Side-chain changes in a minibinder against a TetR-like protein

The target was a TetR-like C-terminal domain-containing protein from Micromonospora.

Target sequence: TAWRDYARRHPGRYPAAQRVPDPADPEHVAAGRRALDTVYAILRGYGLTGDAAVDAARLFRSAVHGFITLEAAGGFGLPRGIDRSFDQLVAALDTAYRDWRS

Starting binder sequence: SPRQSEENLREFLSLMRPFFTEEQFEEFQAMVREAHDNKDLTMDEKIQLIFNFARKNGLEPELVALTRLFIRAS

Structure prediction before any mutation:
């Protein structure tokens, strides 16, 4: 339908349930590219550029994607606040980026 | 400094723009600007407003992480 075609062209207007871009959908690829550019810009704020930024961005994406995937699959059954664990993941990334050494 | 703070806010909003629809971004920008200008809010309280907005609007947890990292990198 026209709405479905519109939704594919404007990924920022979709529900957040589709968090990993579909590589066969050019609009999802473009949205993922723009989100990655934001990650690189933030890493530059830590002084991370070039090859270091590539590795740091892979760390960011892997850690966050892994957390989201495990949470969605019901992998966090222990009685501990999930938001608290996510806050600690981000704090760990901040520490890693501040201390990033080759 | 007020100039550096304003420049940081503009940079933050520009970096976060891709995660929102146009309508969501207008609302997000207004909320962030109001929180930024409110001297009674701590940084933690401002961050919590962003997290609440993201959850309310079904936005990706990446936004939450990027907000915290941007603030710490600044």
């Amino acid at each position: 339908t026209a709405w479905r075609d519109y939704a594919r062209r404007h990924p920022g207007r979709y529900p957040a349930a589709q968090r990993v871009p579909d590589p066969a959908d050019p609009e999802h690829v473009a949205a993922g590219r723009r989100a990655l550019d934001t990650v690189y810009a933030i890493l530059r704020g830590y002084g991370l550029t070039g090859d270091a930024a590539v590795d740091a961005a892979r760390l960011f994406r892997s850690a966050v994607h892994g957390f989201i995937t495990l949470e969605a699959a019901g992998g966090f059954g222990l009685p501990r606040g999930i938001d608290r664990s996510f806050d600690q993941l981000v704090a760990a990334l901040d520490t890693a980026y501040r201390d990033w050494r080759s | 400094s007020p100039r550096q703070s304003e420049e940081n806010l503009r940079e933050f909003l520009s970096l976060m723009r891709p995660f929102f629809t146009e309508e969501q971004f207008e609302e997000f920008q207004a909320m962030v600007r109001e929180a930024h200008d409110n001297k009674d809010l701590t940084m933690d309280e401002k961050i919590q407003l962003i997290f609440n907005f993201a959850r309310k609007n079904g936005l990706e947890p990446e936004l939450v992480a990027l907000t915290r990292l941007f603030i710490r990198a600044s």

Nothing was measured: all structures and effects on binding were a model's predictions.

1. The first mutant put tryptophan in place of Pro61, phenylalanine in place of Ala65, histidine in place of Arg68 and glutamate in place of Arg72, all in binder helix 4. Pro61 had touched target Ile68 and Phe86, and Ala65 target Phe60 and Phe86; the arginines had formed salt bridges with target Asp87 and Asp94. Against the target, these changes made for a far worse predicted binder. No reliable pose emerged. Crowding and lost charge pairing were both plausible causes.

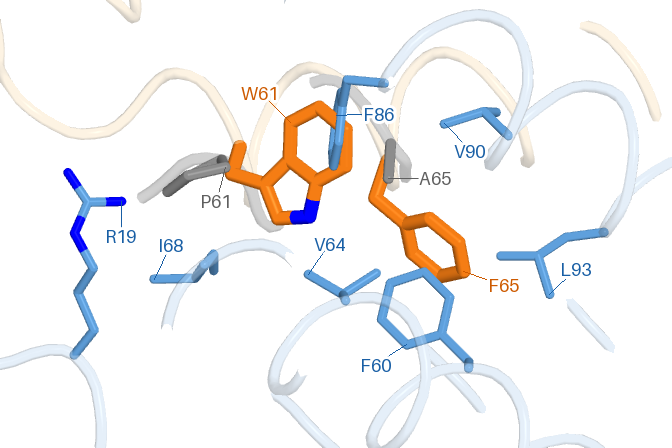
Tryptophan in place of Pro61 and phenylalanine in place of Ala65, laid onto the earlier pose, with old side chains gray, new ones orange and target residues, including Phe60, Ile68 and Phe86, blue. Here and below, any dashes link polar atoms that lie close in one sampled model; some don't hold up in repeat predictions, and the text doesn't count them.

2. Glycine went in place of Pro18, a helix 1 residue resting against target Arg34. For this mutant, binding was expected to be weaker than the running best's. A backbone hydrogen bond to Arg34 replaced the packing, perhaps too little compensation, on its own, for losing the rigid ring.

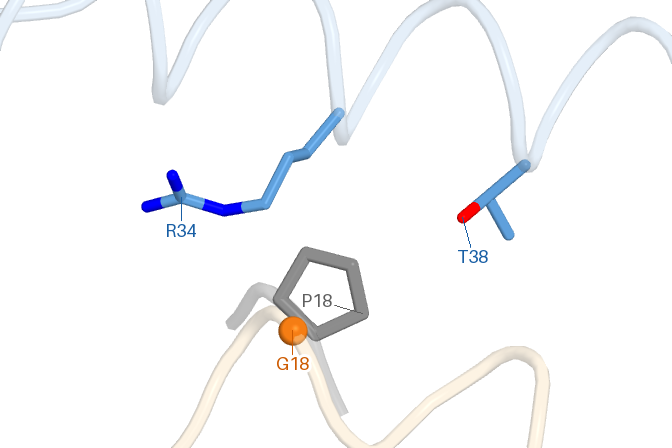
Glycine in place of Pro18, beside target Arg34 and Thr38.

3. Tyrosine was put in place of Glu62, which lay in helix 4 against target Phe60 and Val64. The prediction was that binding went down. Tyrosine touched the same two residues, but the binder shifted, suggesting that the ring was hard to accommodate.

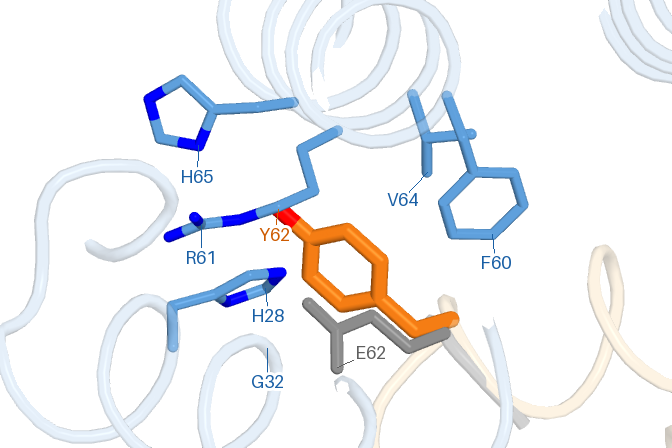
Tyrosine in place of Glu62 near target Phe60 and Val64, with the old binder laid onto the new pose.

4. Serine went in place of Leu69, which reached from helix 4 to target Tyr46, Phe60, Val90, Leu93, Asp94 and Tyr97. With this change, the modelled complex seemed far more loosely bound. The binder could not be placed with confidence, probably because a small polar side chain could not fill this largely hydrophobic pocket.

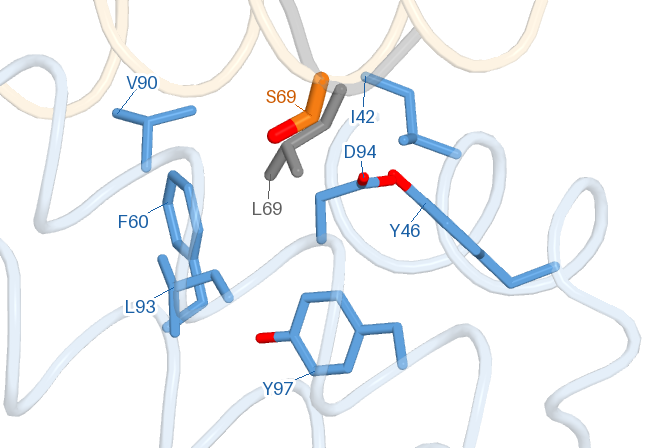
Serine in place of Leu69, laid onto the earlier pose among target Tyr46, Phe60, Leu93 and Tyr97.

5. Phenylalanines went in place of Leu59 and Glu60, in the loop before helix 4. Leu59 had no steady partner, while Glu60 touched target Arg19. Once these changes were made, the predicted interaction was undermined. The binder moved, with ring 59 only grazing target Glu27 and ring 60 target Pro21 and Asp83. Apparently neither found a surface to bury itself against.

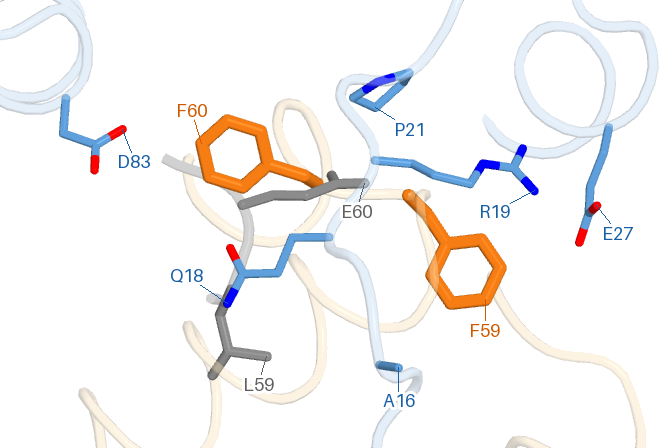
Phenylalanines in place of Leu59 and Glu60, with target Arg19, Pro21, Glu27 and Asp83.

6. This mutant had alanine in place of Thr21, aspartate in place of Glu60, and phenylalanines in place of Pro61 and Leu69. On the target, loop residue Thr21 had brushed Gly12, Glu60 had met Arg19, Pro61 had touched Ile68 and Phe86, and Leu69 had filled the pocket. The combination made for a worse predicted binder. In a shifted pose, Ala21 had no steady contact, Asp60 grazed target Trp3, and Phe61 additionally reached target Phe67 and Glu71. Phe69 stayed in the pocket but lost the backbone hydrogen bond to target Tyr46. The larger rings may have displaced the helix.

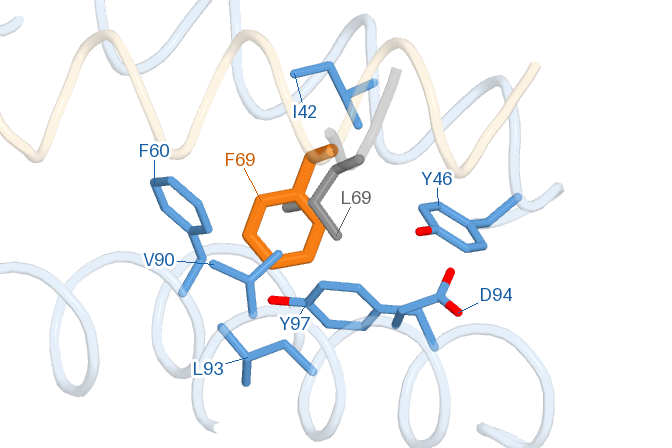
Phenylalanine in place of Leu69, among target Ile42, Tyr46, Phe60 and Leu93.

7. Aspartate in place of Glu60, the loop residue beside target Arg19, was tried alone. Binding was expected to be about on par with that of the running best, still the starting design. Asp60 touched target Pro15 instead, and binder Arg72 gained target Ala91. The exact reach of this acid seemed to matter little.

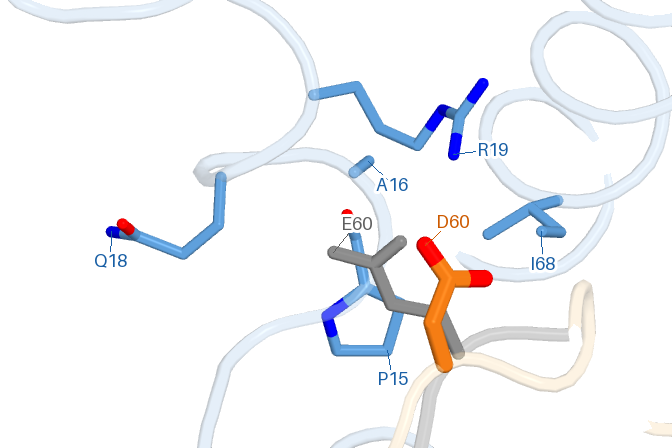
Aspartate in place of Glu60, near target Pro15 and Arg19.

8. Phenylalanine went in place of binder Val64, which rested on target Phe86 from helix 4. The computed call was that binding fell. Despite its size, the new ring only skimmed Phe86, so the compact valine probably fitted the available space better.

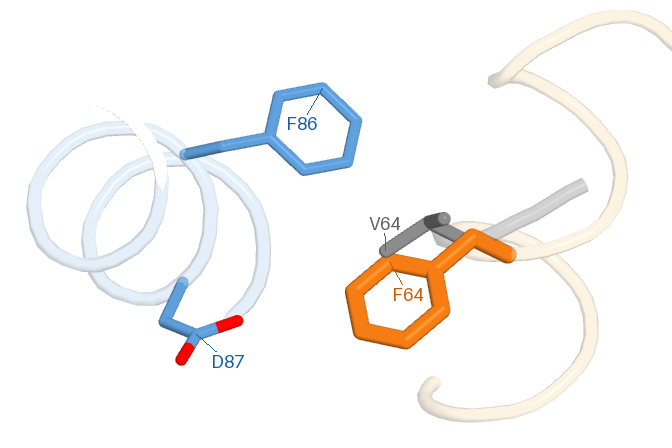
Phenylalanine in place of binder Val64, beside target Phe86 and Asp87.

9. Lysine went in place of Phe51 in helix 3, and isoleucine in place of Glu62. Phe51 had made no lasting target contact; Glu62 had lain against target Phe60 and Val64. With both changes, the modelled complex seemed far more tightly bound, and this became the running best. Lys51 formed a salt bridge with target Asp87, and Ile62 packed against target Phe60. The new charge pair, the removal of an acid from a hydrophobic patch, or both could have been responsible.

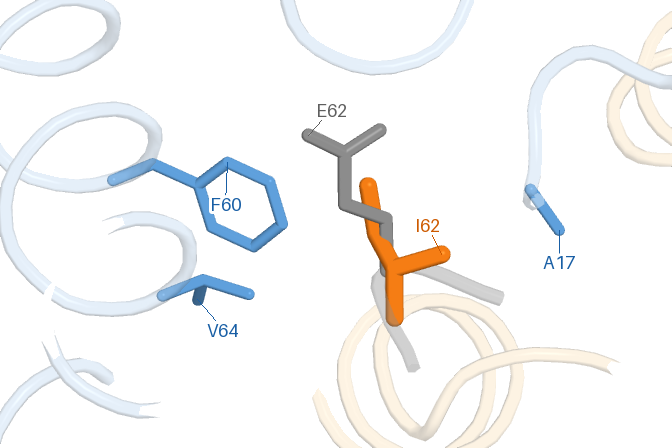
Isoleucine in place of Glu62, near target Phe60 and Val64.

10. Arginine was put in place of Glu60, which by now had no steady target partner. Once this change was made, the predicted interaction was strengthened, and the mutant became the running best. Arg60 had no steady partner either, so direct contact did not explain the gain. In helix 1, Glu11 gained a salt bridge to target Arg44 and Phe12 met target Thr38 and Ile42, while Leu15 and Phe19 gave up some contacts.

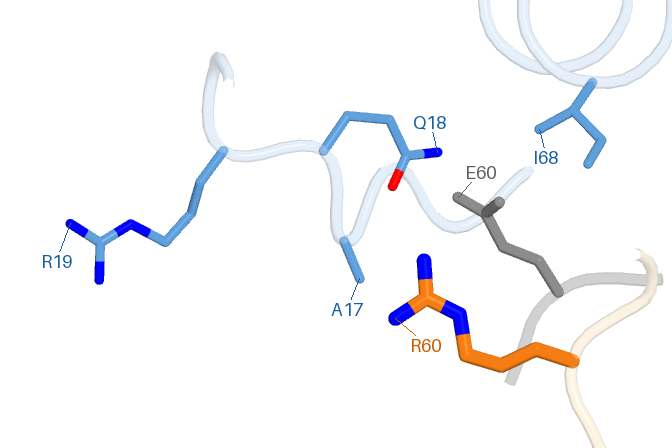
Arginine in place of Glu60, with target Gln18, Arg19 and Ile68.

11. This mutant had phenylalanine in place of Leu15, leucines in place of Pro18 and Ala65, and isoleucine in place of Leu69. On the target, Leu15 had touched Asp37 and Thr38, Pro18 had met Arg34, Ala65 had met Phe60, and Leu69 had occupied the pocket. The set made for a far worse predicted binder. All four new residues found partners, with Leu65 reaching target Phe60, Val64, Phe86 and Leu89, but the pose moved and binder Phe12 lost its packing. Added bulk may have spoiled the overall fit.

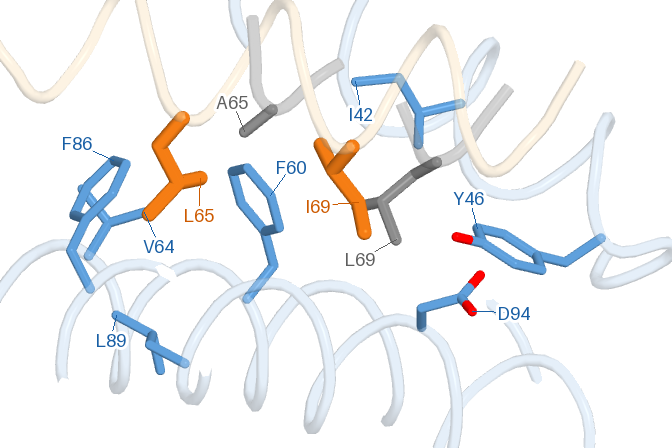
Isoleucine in place of Leu69 and leucine in place of Ala65, among target Tyr46, Phe60 and Phe86.

12. Proline went in place of Lys51, the partner of target Asp87, and lysine in place of the pocket residue Leu69. For this mutant, binding was expected to be far weaker than the running best's. No dependable pose was found. Proline cannot form the salt bridge and tends to disrupt helices, while burying lysine's charge is costly; either could have contributed.

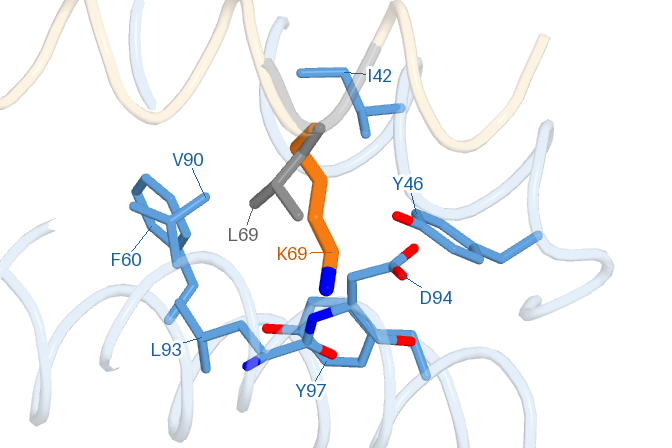
Lysine in place of Leu69, laid onto the earlier pose among target Phe60, Val90, Leu93 and Asp94.

13. Glutamate went in place of Ala65, which touched target Phe60. The prediction was that binding dropped sharply. Glu65 lay against target Phe86 and Val90 instead, and binder Pro61 and Ile62 lost packing. A longer, charged side chain probably suited this close hydrophobic surface poorly.

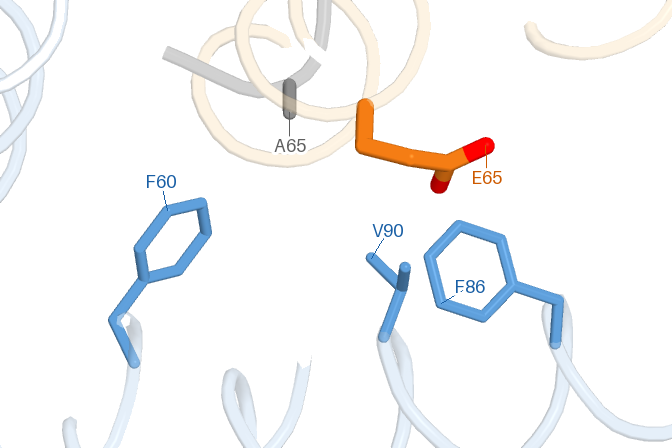
Glutamate in place of Ala65, beside target Phe60, Phe86 and Val90.

14. Helix 1 received isoleucine in place of Phe12, which touched target Thr38 and Ile42, and methionine in place of Phe19, which touched target Arg34 and Ala35. The modelled complex seemed about as tightly bound, and the running best was retained. Ile12 met target Ala41 and Ile42; Met19 met target Ala17 and Arg34, with a backbone hydrogen bond to target Gln18. New contacts apparently balanced those lost.

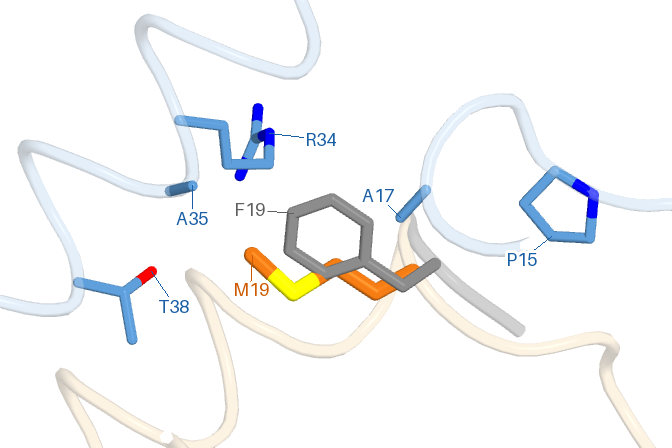
Methionine in place of Phe19 near target Ala17, Arg34 and Ala35, with the old binder laid onto the new pose.

15. Isoleucine went in place of Leu15, which touched target Asp37 and Thr38, and methionine in place of Ile62, then against target Phe60 and Val64. Once these changes were made, the predicted interaction was severely undermined. Met62 added target Ile68, but Ile15 kept only target Thr38, and binder Phe12 lost target Ile42. Since both changes preserved hydrophobicity, shape probably mattered at one or both sites.

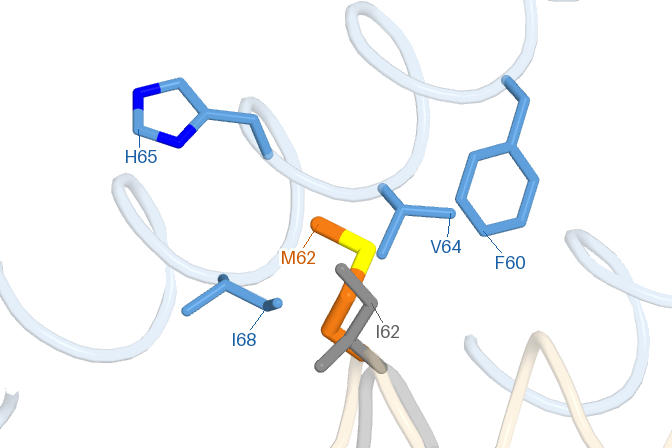
Methionine in place of Ile62, near target Phe60, Val64 and Ile68.

16. This mutant put threonine in place of Glu11, leucine in place of Ile62, valine in place of Leu66 and serine in place of Ala73. Their respective target partners had been Arg44; Phe60 and Val64; Thr38, Val39, Ile42 and Phe60; and Gly45 and Tyr46. Together the changes made for a far worse predicted binder. Leu62 and Ser73 kept the same partners, but Thr11 lost the salt bridge and Val66 no longer reached target Val39. Those losses were plausible causes, though neither was isolated.

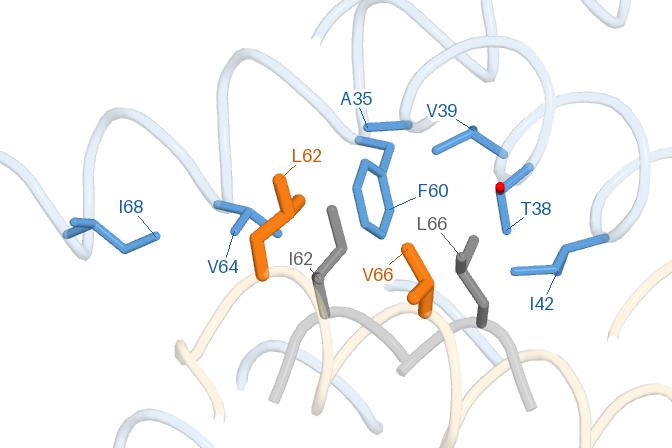
Valine in place of Leu66 and leucine in place of Ile62, with target Val39, Ile42, Phe60 and Val64.

17. Tryptophan went in place of Glu11, which paired with target Arg44, and methionine in place of Pro61, which touched target Ile68 and Phe86. Binding was expected to be much weaker than the running best's. Trp11 lay against target Ala41 and Arg44, and Met61 added target Phe67. The extra packing may not have repaid losing the salt bridge or the proline at the start of helix 4.

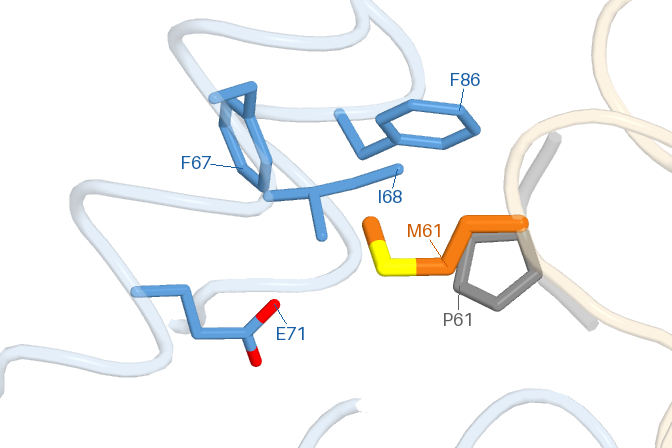
Methionine in place of Pro61, beside target Phe67, Ile68 and Phe86.

18. This mutant had glycine in place of Pro18, glutamate in place of Arg60, methionine in place of Leu66 and lysine in place of Arg68. Pro18 had touched target Arg34, Arg60 had lacked a steady partner, Leu66 had met target Thr38, Val39, Ile42 and Phe60, and Arg68 had engaged target Asp87 and Val90. The computed call was that binding rose, giving a new running best. In a shifted pose, Met66 added target Ala35, Lys68 kept arginine's partners, and Gly18 and Glu60 brushed target Arg34 and Tyr14, respectively. Binder Lys51 gained a salt bridge to target Asp83, while Arg72 lost its bridge to target Asp94. Methionine's reach may have helped, but no change could be credited alone; glycine at 18 and glutamate at 60 had each been the poorer choice in single comparisons.

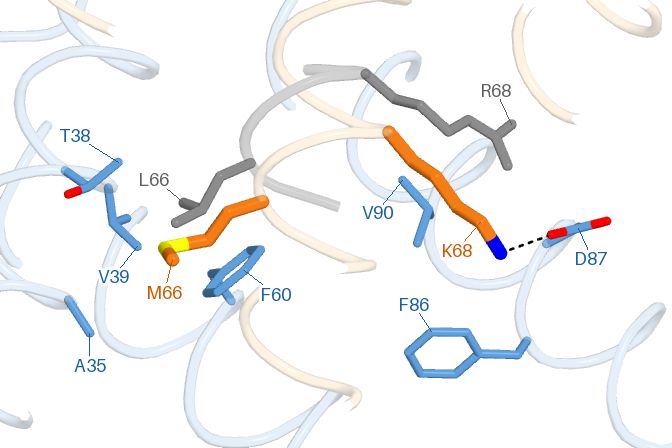
Methionine in place of Leu66 and lysine in place of Arg68, with target Ala35, Val39, Phe60 and Asp87.

That mutant was the best overall and was predicted to bind far better than the starting design, from which it differed by Gly18, Lys51, Ile62, Met66 and Lys68.

Final binder sequence: SPRQSEENLREFLSLMRGFFTEEQFEEFQAMVREAHDNKDLTMDEKIQLIKNFARKNGLEPILVAMTKLFIRAS

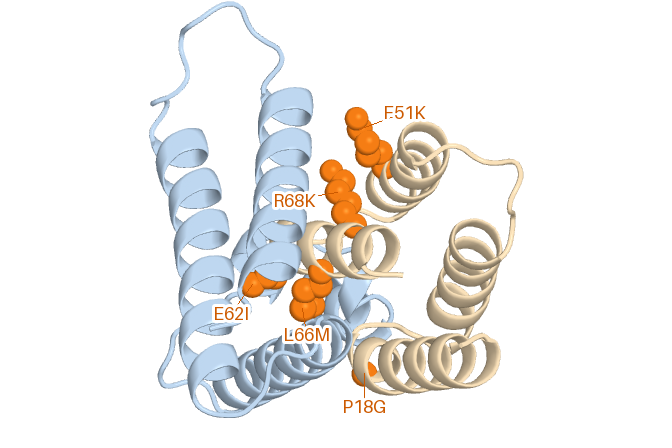
The whole final complex, with the target pale blue, the binder pale orange and side chains that differ from the start as orange spheres.

The predictions favored a closely fitted hydrophobic face on binder helix 4. Leu69 filled the pocket around target Tyr46, Phe60 and Leu93, small Ala65 and branched Ile62 lay against target Phe60 and Val64, and leucine or methionine at 66 reached target Val39 and Ile42. Compact residues were retained at binder positions 61 and 64.

Around this core, the favored designs carried complementary charges: basic residues at 51 and 68 for target Asp87, with Lys51 also reaching target Asp83, and glutamate at 11 for target Arg44. Helix 1 added nonpolar packing through positions 12, 15 and 19, and tolerated a paired hydrophobic exchange at 12 and 19.

The predictions disfavored serine at binder position 69, glutamate at 65, tyrosine at 62 and phenylalanine at 64, as well as the combinations that removed the charge at 11, 51 or 68. Larger side chains often touched more of the target in designs predicted to bind worse, so fit and matched charge were better guides than added bulk.